# Designing a minibinder against a UPF0102 protein

The target is UPF0102 protein D6702_04340, from a Planctomycetota bacterium: MRDPRSGRRAEAFVARWLADTGWRLLARNLRTPYGEIDLLAVDPGGELVVVEVKARHPLSWLREEDALRPRQRARLGRALEWAAARRRWQGAMRVDLAAVELEGGRPRALAWFEDVETPAE

The starting binder has 89 residues: MKLSKRGKELLEQLEKNGGAYIVSRNPPKYTKETIEAIEKEIEQIEDKETAEKLKKLLKEAKEKGDDRLAQKVVAVVAILIRRYLEKNQ

The predicted pose of the binder on its target:
Amino acid sequence: MRDPRSGRRAEAFVARWLADTGWRLLARNLRTPYGEIDLLAVDPGGELVVVEVKARHPLSWLREEDALRPRQRARLGRALEWAAARRRWQGAMRVDLAAVELEGGRPRALAWFEDVETPAE
Amino acid sequence: MKLSKRGKELLEQLEKNGGAYIVSRNPPKYTKETIEAIEKEIEQIEDKETAEKLKKLLKEAKEKGDDRLAQKVVAVVAILIRRYLEKNQ
Repeated sequence: MRDPRSGRRAEAFVARWLADTGWRLLARNLRTPYGEIDLLAVDPGGELVVVEVKARHPLSWLREEDALRPRQRARLGRALEWAAARRRWQGAMRVDLAAVELEGGRPRALAWFEDVETPAE
Repeated sequence: MKLSKRGKELLEQLEKNGGAYIVSRNPPKYTKETIEAIEKEIEQIEDKETAEKLKKLLKEAKEKGDDRLAQKVVAVVAILIRRYLEKNQ
């Protein structure tokens, strides 16, 4: 996140989207031994999901998923496992990326990338 | 910009998904016919440099059979169409 206010607006936009589309939000800005989880939620299909939120220009979205560094992917995976263990979660789980376009500081569009922990090629 | 059938479908997908374009872990198969339709949408983008980048990536996705990459290109095209329509409405 580049600007704290932009990051807060992007996160709020995504949290609203989760509510509007049938997700169950469990936590926001959840601190773990492996860093902060932006959003932790259960999708409509019942899967536990860590959502990483990024505010970026749409063209950069083509690279964000592919450019996640191994350390960042590992951090998000460990944070997910920690959060799952704390909740005694026994179902499926994944890490998603929510890329938010801001125009004039306002959220305009959302690209949702499912399962970014899997290496892209 | 004239809104083609494909462009209209992309905007409907955005609205149906609450303003989000989903790049699925299980993307649809992008047939040659579908890719050609998306290429026509890209050609209508006024920013020529952006249009060329998108066409190049879509060609790569076609050659590699990379449906997830194709879906990412489609997501950006859908967002750009929406921005154009909002700016000219």

The site centres on a target strand running from R108 to E114. The binder lays its own strand, residues 20 to 23, alongside it, pairing backbones with target L110, W112 and E114, while A20 and I22 rest against target W17. The binder's third and fourth helices cover a hydrophobic patch formed by target L59, W61 and L62, and the fourth also reaches the charged target residues E65, E101 and R108.

Every structure and every effect on binding described here comes from computation, with no experiment behind it. Each candidate is compared with the parent sequence, the best design up to that point.

## 1. G18K+T50I

With G18K+T50I, the binder is predicted to hold the target about as tightly as the parent does. Binder G18, in the loop before the strand, only grazes target W17, whereas lysine is long enough to lie against target T21. In the third helix, I50 rests on target L59 just as threonine does. The new contact brings no net benefit here, and the parent stays.

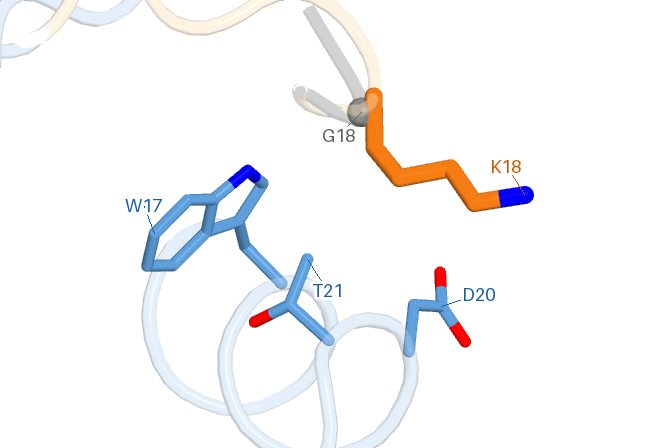
G18K near target W17, D20 and T21, with the old side chain in gray, the new one in orange and target residues in blue. Dashes in these pictures mark polar contacts in a single prediction; the discussion ignores those that don't recur across predictions.

## 2. K72L+R83Y

In our computational screen, K72L+R83Y is predicted to weaken binding severely. In the parent's fourth helix, K72 forms a salt bridge with target E65 and leans on target F113, while R83 pairs with target E101. Both replacements remove a positive charge facing an acidic partner. The variant has no reliable docked arrangement, so we cannot say which matters more, and neither is kept.

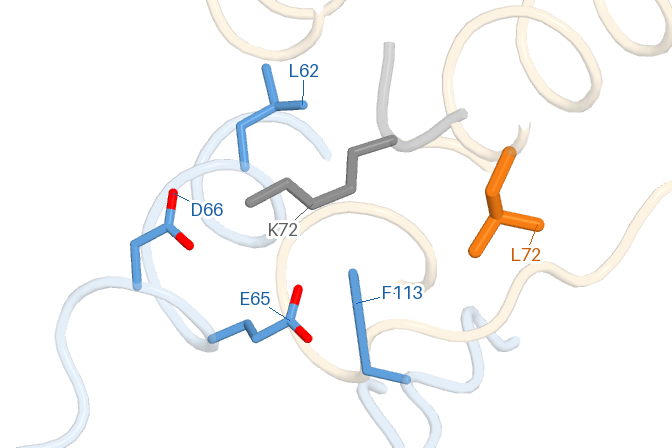
K72L laid onto the parent's pose, with target L62, E65, D66 and F113.

## 3. G18K+Y21F

In this binder, G18K+Y21F boosts predicted binding. K18 again reaches target T21. F21 retains the tyrosine's backbone hydrogen bonds to target L110 and W112, as one would expect when only a side-chain hydroxyl goes. Binder V76 also picks up target P58.

Since G18K made no difference alongside T50I, it is tempting to credit Y21F, but neither is tested alone and the contacts show no clear role for the hydroxyl. Both go into the new parent sequence.

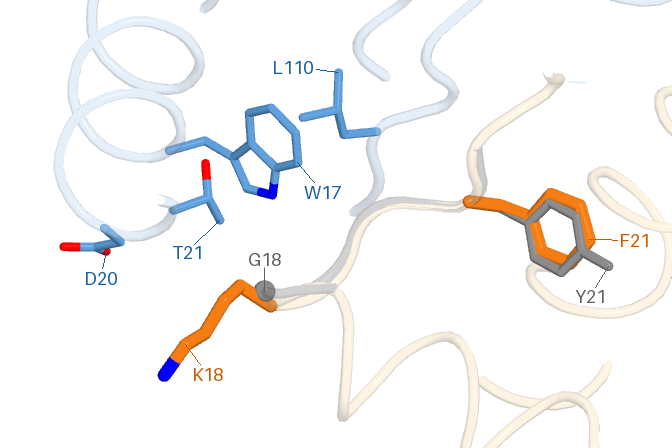
Y21F and G18K, with target W17, D20, T21 and L110.

## 4. T50V+R83K

In the T50V+R83K variant, the modelled interaction with the target is preserved. Valine has nearly the shape of threonine and still sits on target L59, and K83 takes over the arginine's packing and salt bridge with target E101. Binder R25 slips off target R94 and binder L54 off target L62, at no evident net cost. The parent is retained.

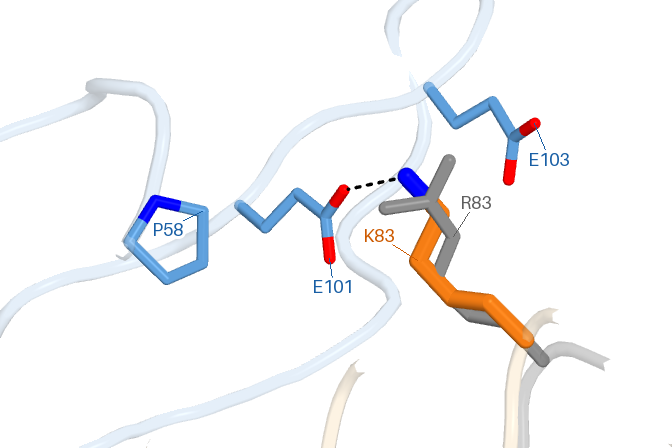
R83K, with target P58, E101 and E103.

## 5. V76G+L80Q+R83L

Introduced into the parent sequence, V76G+L80Q+R83L produces no net change in predicted binding. Binder V76 rests on target P58 and L62, while glycine merely brushes target L59 and W61. Its neighbours seem to compensate: binder A75 now meets target W61, and Q80 reaches target L59, where leucine had no lasting contact. L83 gives up the salt bridge with target E101 and lies against target R108, so that bridge looks dispensable in this setting. Nothing is carried forward.

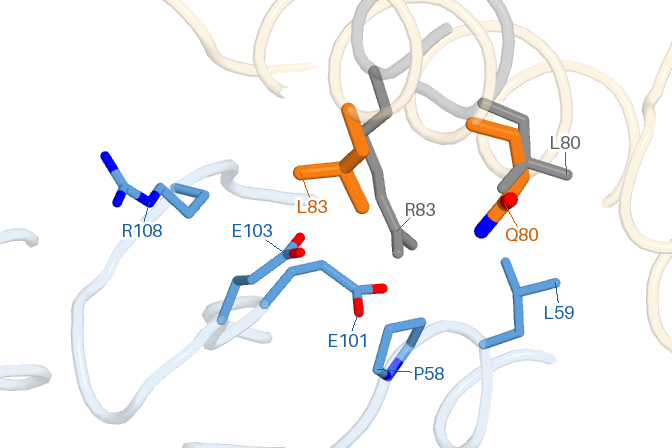
R83L and L80Q, with target P58, L59, E101, E103 and R108.

## 6. L57H+R82K

The L57H+R82K binder is expected to bind much like the parent. Histidine replaces leucine against target L62, and K82 donates a hydrogen bond to the backbone of target R108, as arginine does. Binder K87 gains a salt bridge with target E103, but with no overall improvement the parent stands.

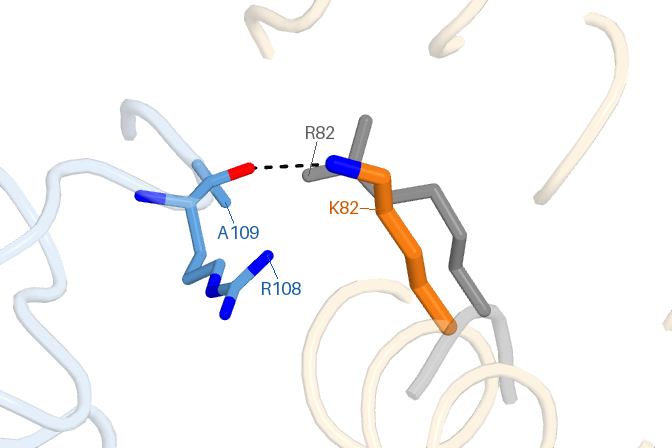
R82K, with target R108 and A109.

## 7. R25S+R82M

Our screen predicts that R25S+R82M weakens binding. Binder R25, just past the strand, forms a salt bridge with target E47 and stretches across target R94, E114 and D115, despite sharing R94's charge. Serine hydrogen-bonds to target E114 but is too short for the rest. M82 touches target A109, yet its side chain cannot donate the hydrogen bond to the target R108 backbone. Either loss could explain the decline, and the candidate is dropped.

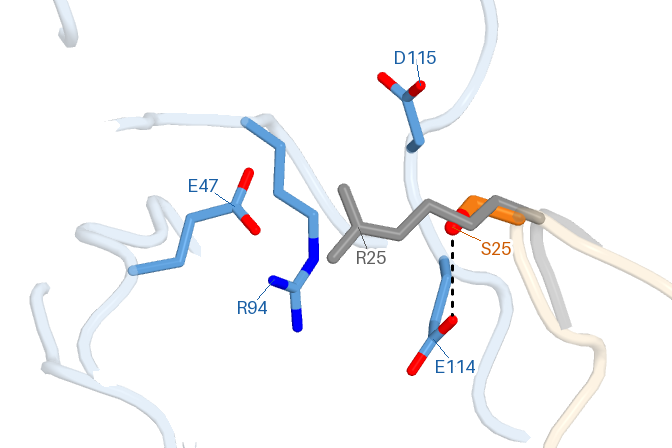
R25S, with target E47, R94, E114 and D115.

## 8. R68V+E86D

In this binder, R68V+E86D reduces predicted binding. From the fourth helix, R68 hydrogen-bonds to the backbone of target E114, whereas valine makes no sustained contact. D86, though shorter than glutamate, keeps the salt bridge with target R108. The binder also loses the contacts of R25 with target R94 and L54 with target L62, but candidate 4 tolerates that. Position 68 shows the most visible change, without being proven responsible. The parent stays.

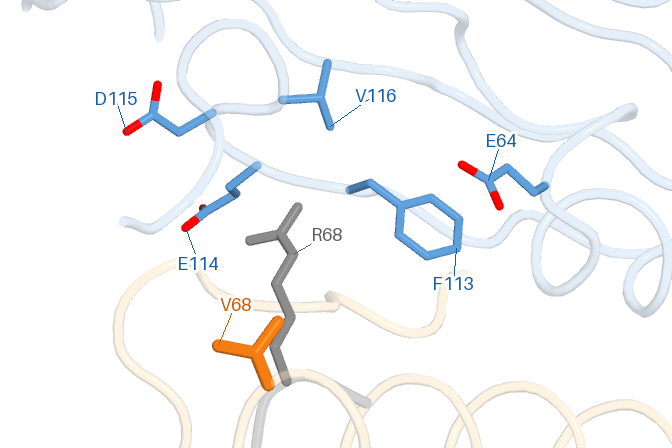
R68V, with target E64, F113, E114, D115 and V116.

## 9. V23A+R82Y+R83W

In the V23A+R82Y+R83W variant, the computed interaction is greatly weakened. A23 keeps the strand pairing with target W112 and E114 and still touches target F113, though with less hydrophobic surface to offer. Y82 loses the hydrogen bond to target R108 and finds no stable replacement. W83 leaves target E101 for E103 and R108.

Binder R25 gains a salt bridge with target E114 but leaves target R94, and binder L54 leaves target L62. Adjacent bulky rings may suit this polar edge poorly, or the smaller strand residue may be to blame. None is kept.

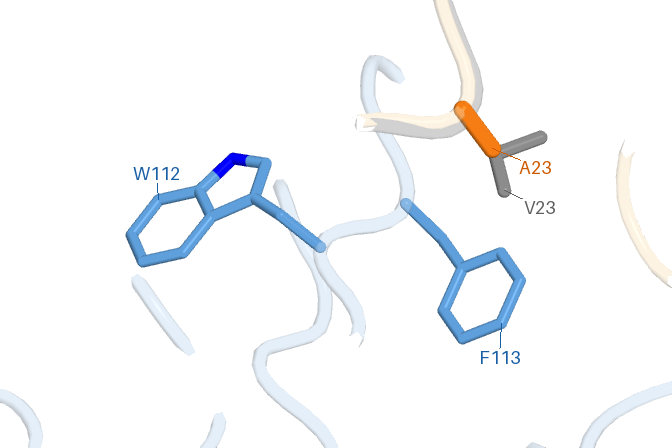
V23A, with target W112 and F113.

## 10. K18R+R25L+E86D

Made in the parent sequence, K18R+R25L+E86D produces a large predicted loss of binding. The complex is too uncertain to read new contacts from. K18R and E86D conserve the charges facing target T21 and R108, respectively. R25L is the more drastic change, putting a hydrocarbon among target E47, E114 and D115, which makes it a reasonable suspect. The parent is unchanged.

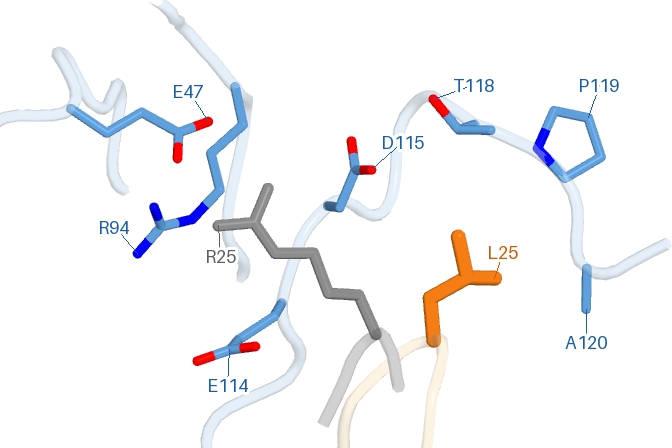
R25L, with target E47, R94, E114, D115 and nearby residues.

## 11. K18R+R68I+V76W

With K18R+R68I+V76W, the binder is predicted to bind far more loosely. R18 stays on target T21 and adds a hydrogen bond to the backbone of target D20. I68, like valine before it, loses the bond to target E114. W76 spreads over target P58, L59 and L62, but binder T50 and L54 come away from target L59 and L62, and binder R25 from target R94. The tryptophan may prop the helices off the patch, so its extra contact need not mean a better fit. The candidate is discarded.

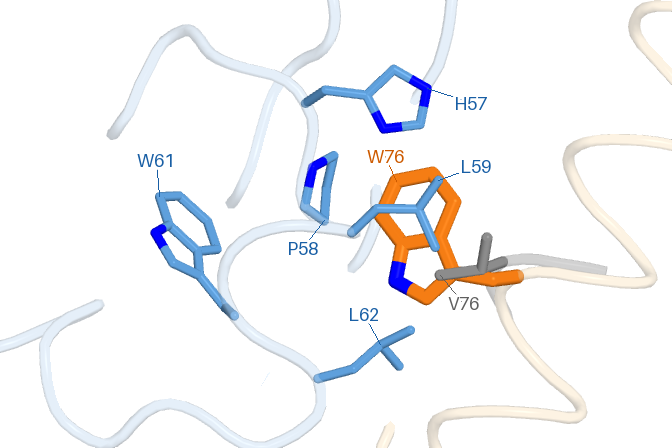
V76W, with target H57, P58, L59, W61 and L62.

## 12. G19L+R68Y+R83L

In the computational screen, G19L+R68Y+R83L is predicted to weaken binding sharply. No trustworthy complex emerges. The substitutions remove the arginines that bond to target E114 and E101, although R83L is tolerated in candidate 5. Binder G19 lies at the entrance to the strand, just touching target A109 and L110, and leucine there might crowd the target or strain a turn that needs glycine's flexibility. We keep the parent.

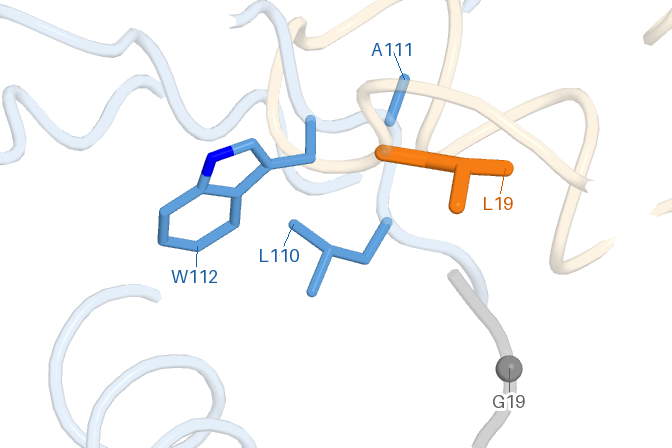
G19L laid onto the parent's pose, with target L110, A111 and W112.

## 13. L11V+R68Y+E86K

In this binder, L11V+R68Y+E86K improves computed binding. Position 11, in the first helix, has no persistent target contact before or after. Y68 gives up the hydrogen bond to target E114 and only skims target F113, while K86 loses the salt bridge with target R108. Meanwhile, binder R25 moves away from target E47 and the like-charged R94 to hydrogen-bond with the backbone of target D115, and binder R83 adds contact with target E103.

The direct contacts do not explain the gain, though the resettling of R25 may contribute. Evidently arginine at 68 is not essential, which also makes G19L the likelier culprit in candidate 12. All three substitutions enter the parent sequence.

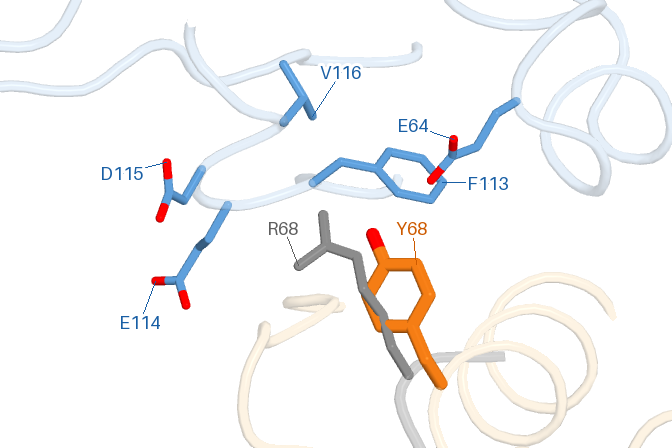
R68Y, with target E64, F113, E114, D115 and V116.

## 14. N17D+R25L+L54V

In the N17D+R25L+L54V variant, the predicted interaction is drastically weakened. In the parent, binder N17 makes a backbone hydrogen bond to target W17, R25 bonds to target D115, and L54 rests on target L59. The variant adds a negative charge, removes a positive one and shortens a hydrophobic side chain, and its placement on the target is unresolved. R25L again accompanies a large loss, but again has company. The parent stands.

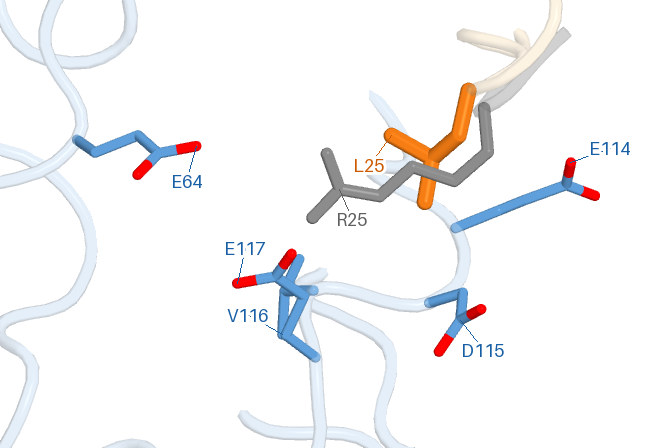
R25L laid onto the parent's pose, with target E64, E114, D115, V116 and E117.

## 15. T50I+K53V+K72V

Introduced into the parent, T50I+K53V+K72V leaves expected binding essentially unchanged. I50 stays on target L59, and position 53 exchanges a glancing contact with target L59 for one with L62. V72 loses the lysine's hydrogen bond to the target L62 backbone but remains against target L62 and F113. A positive charge at 72 therefore seems optional here, so its removal may not be the whole explanation for candidate 2. These substitutions are not adopted.

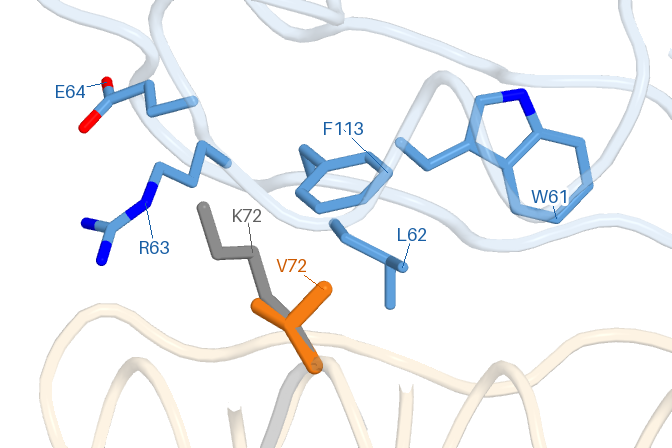
K72V, with target W61, L62, R63, E64 and F113.

## 16. K53E+V76G+R83L

The K53E+V76G+R83L binder is predicted to hold the target more tightly. Binder K53 scarcely reaches target L59, whereas glutamate forms a salt bridge with target R63. G76 gives up the valine's packing on target P58 and L62, and around it binder A75, I79 and L80 gain contacts with target W61, A111 and L59, respectively, as though the helix settles closer. Binder T50 leaves target L59. L83 trades the salt bridge for packing along target E101 and R108.

V76G and R83L also appear in the neutral candidate 5, which points toward K53E, but that candidate includes L80Q and has a different parent. The three are carried forward together.

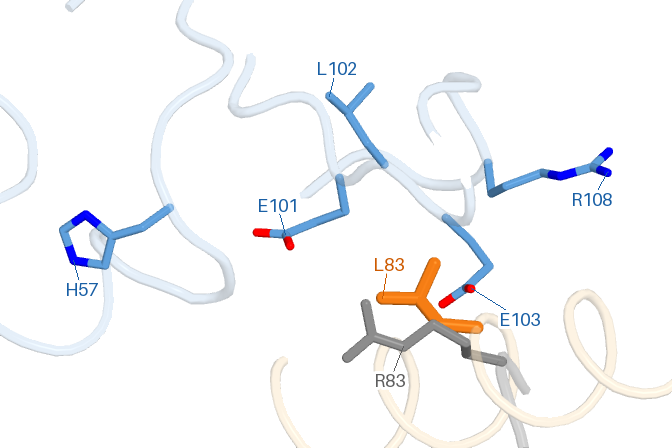
R83L, with target H57, E101, L102, E103 and R108.

## 17. K18G+A20G+K72F

Our screen predicts that K18G+A20G+K72F weakens binding greatly. The glycines remove the side chains resting on target T21, W17 and L110 and, flanking binder G19, probably loosen the start of the strand. Phenylalanine cannot supply the hydrogen bonds that K72 now makes to the backbone of target W61 and L62, and may be too bulky beside target F113. Without a dependable model of the complex these remain guesses. The parent stays.

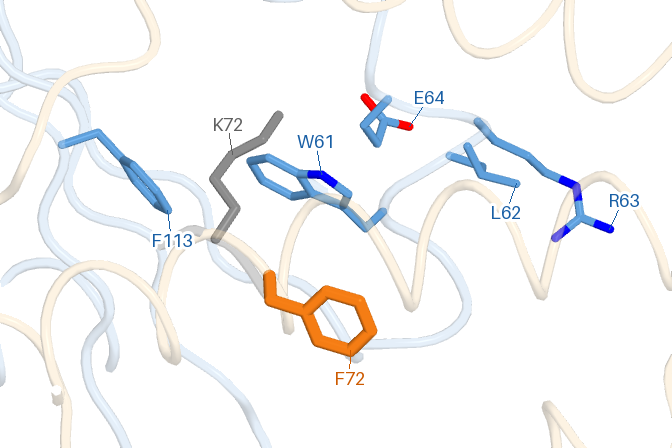
K72F, with target W61, L62, R63, E64 and F113.

## 18. A20K+F21Q+I22V

In this binder, A20K+F21Q+I22V cuts predicted binding severely. All three lie in the pairing strand, and the variant finds no convincing position on the target. Lysine puts a long, charged chain where alanine fits against target W17 and L110, and valine offers less surface to target W17, W112 and E114. Glutamine could in principle keep the backbone bonds to target L110 and W112, but the lost ring may help support the strand. None is retained.

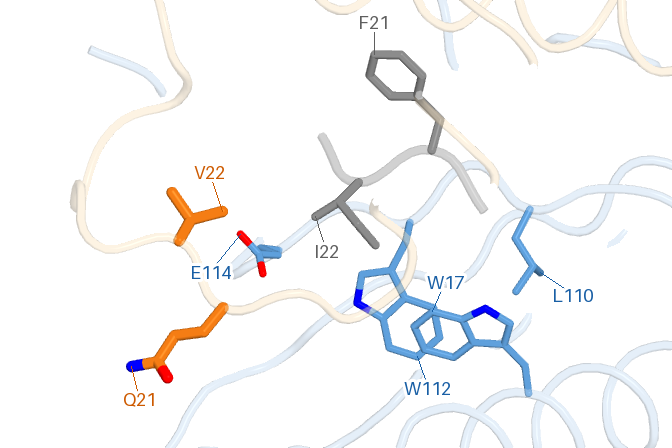
F21Q and I22V laid onto the parent's pose, with target W17, L110, W112 and E114.

## 19. F21Y+R25G+L57F

In the F21Y+R25G+L57F variant, the modelled interaction is much weaker. The binding geometry is again uncertain. F21Y restores a residue that pairs normally in the starting design, and L57F enlarges the side chain facing target L62. R25G removes the side chain lying along target D115, consistent with the losses in the other candidates lacking R25. The parent is kept.

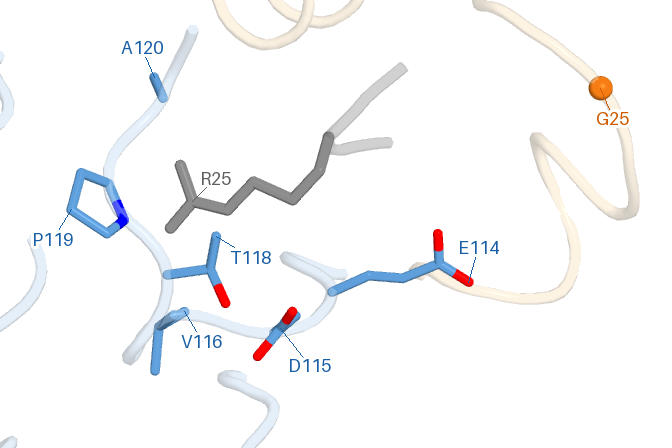
R25G laid onto the parent's pose, with target E114, D115, V116 and nearby residues.

## The resulting design

The best design overall is candidate 16: MKLSKRGKELVEQLEKNKGAFIVSRNPPKYTKETIEAIEKEIEQIEDKETAEELKKLLKEAKEKGDDYLAQKVVAGVAILIRLYLKKNQ

It carries L11V+G18K+Y21F+K53E+R68Y+V76G+R83L+E86K. Its predicted binding is far better than the starting design's, and its interface is modelled with confidence.

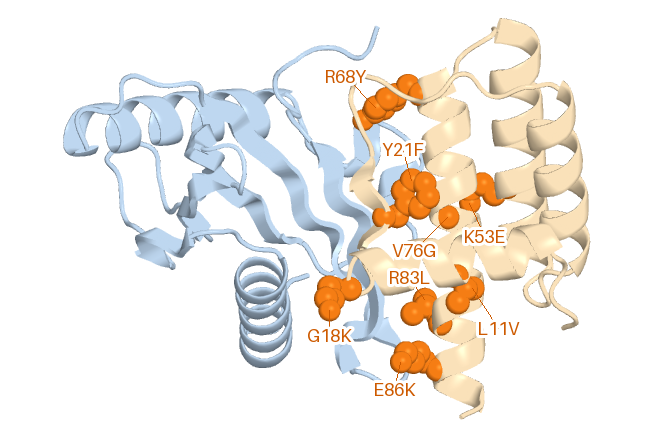
The whole final complex, with the target in pale blue, the binder in pale orange and side chains that differ from the start as orange spheres.

## What this target wants

The predictions favor an intact binder strand paired with target L110, W112 and E114. That means glycine at 19, alanine at 20, an aromatic ring at 21 and branched hydrophobic residues at 22 and 23, covering target W17 and F113. They also favor lysine at 18 against target T21 and arginine at 25 beside target D115. Every candidate replacing R25 fares worse, though none isolates it.

On the helices, the models favor hydrophobic coverage of target L59, W61 and L62 by binder L54, L57, A75, I79 and L80, with a small residue at 76 and glutamate at 53 facing target R63. Position 72 accepts lysine or valine, position 82 appears to prefer arginine or lysine for bonding to the target R108 backbone, and 83 accepts leucine or a basic residue. Position 50 is permissive among the residues tried, and the original polar contacts at 68 and 86 can be given up.

The predictions argue against large aromatic side chains at 72, 76, 82 and 83, and against disturbing the strand or the turn leading into it. Because the substitutions always come in groups, these are tendencies inferred across candidates.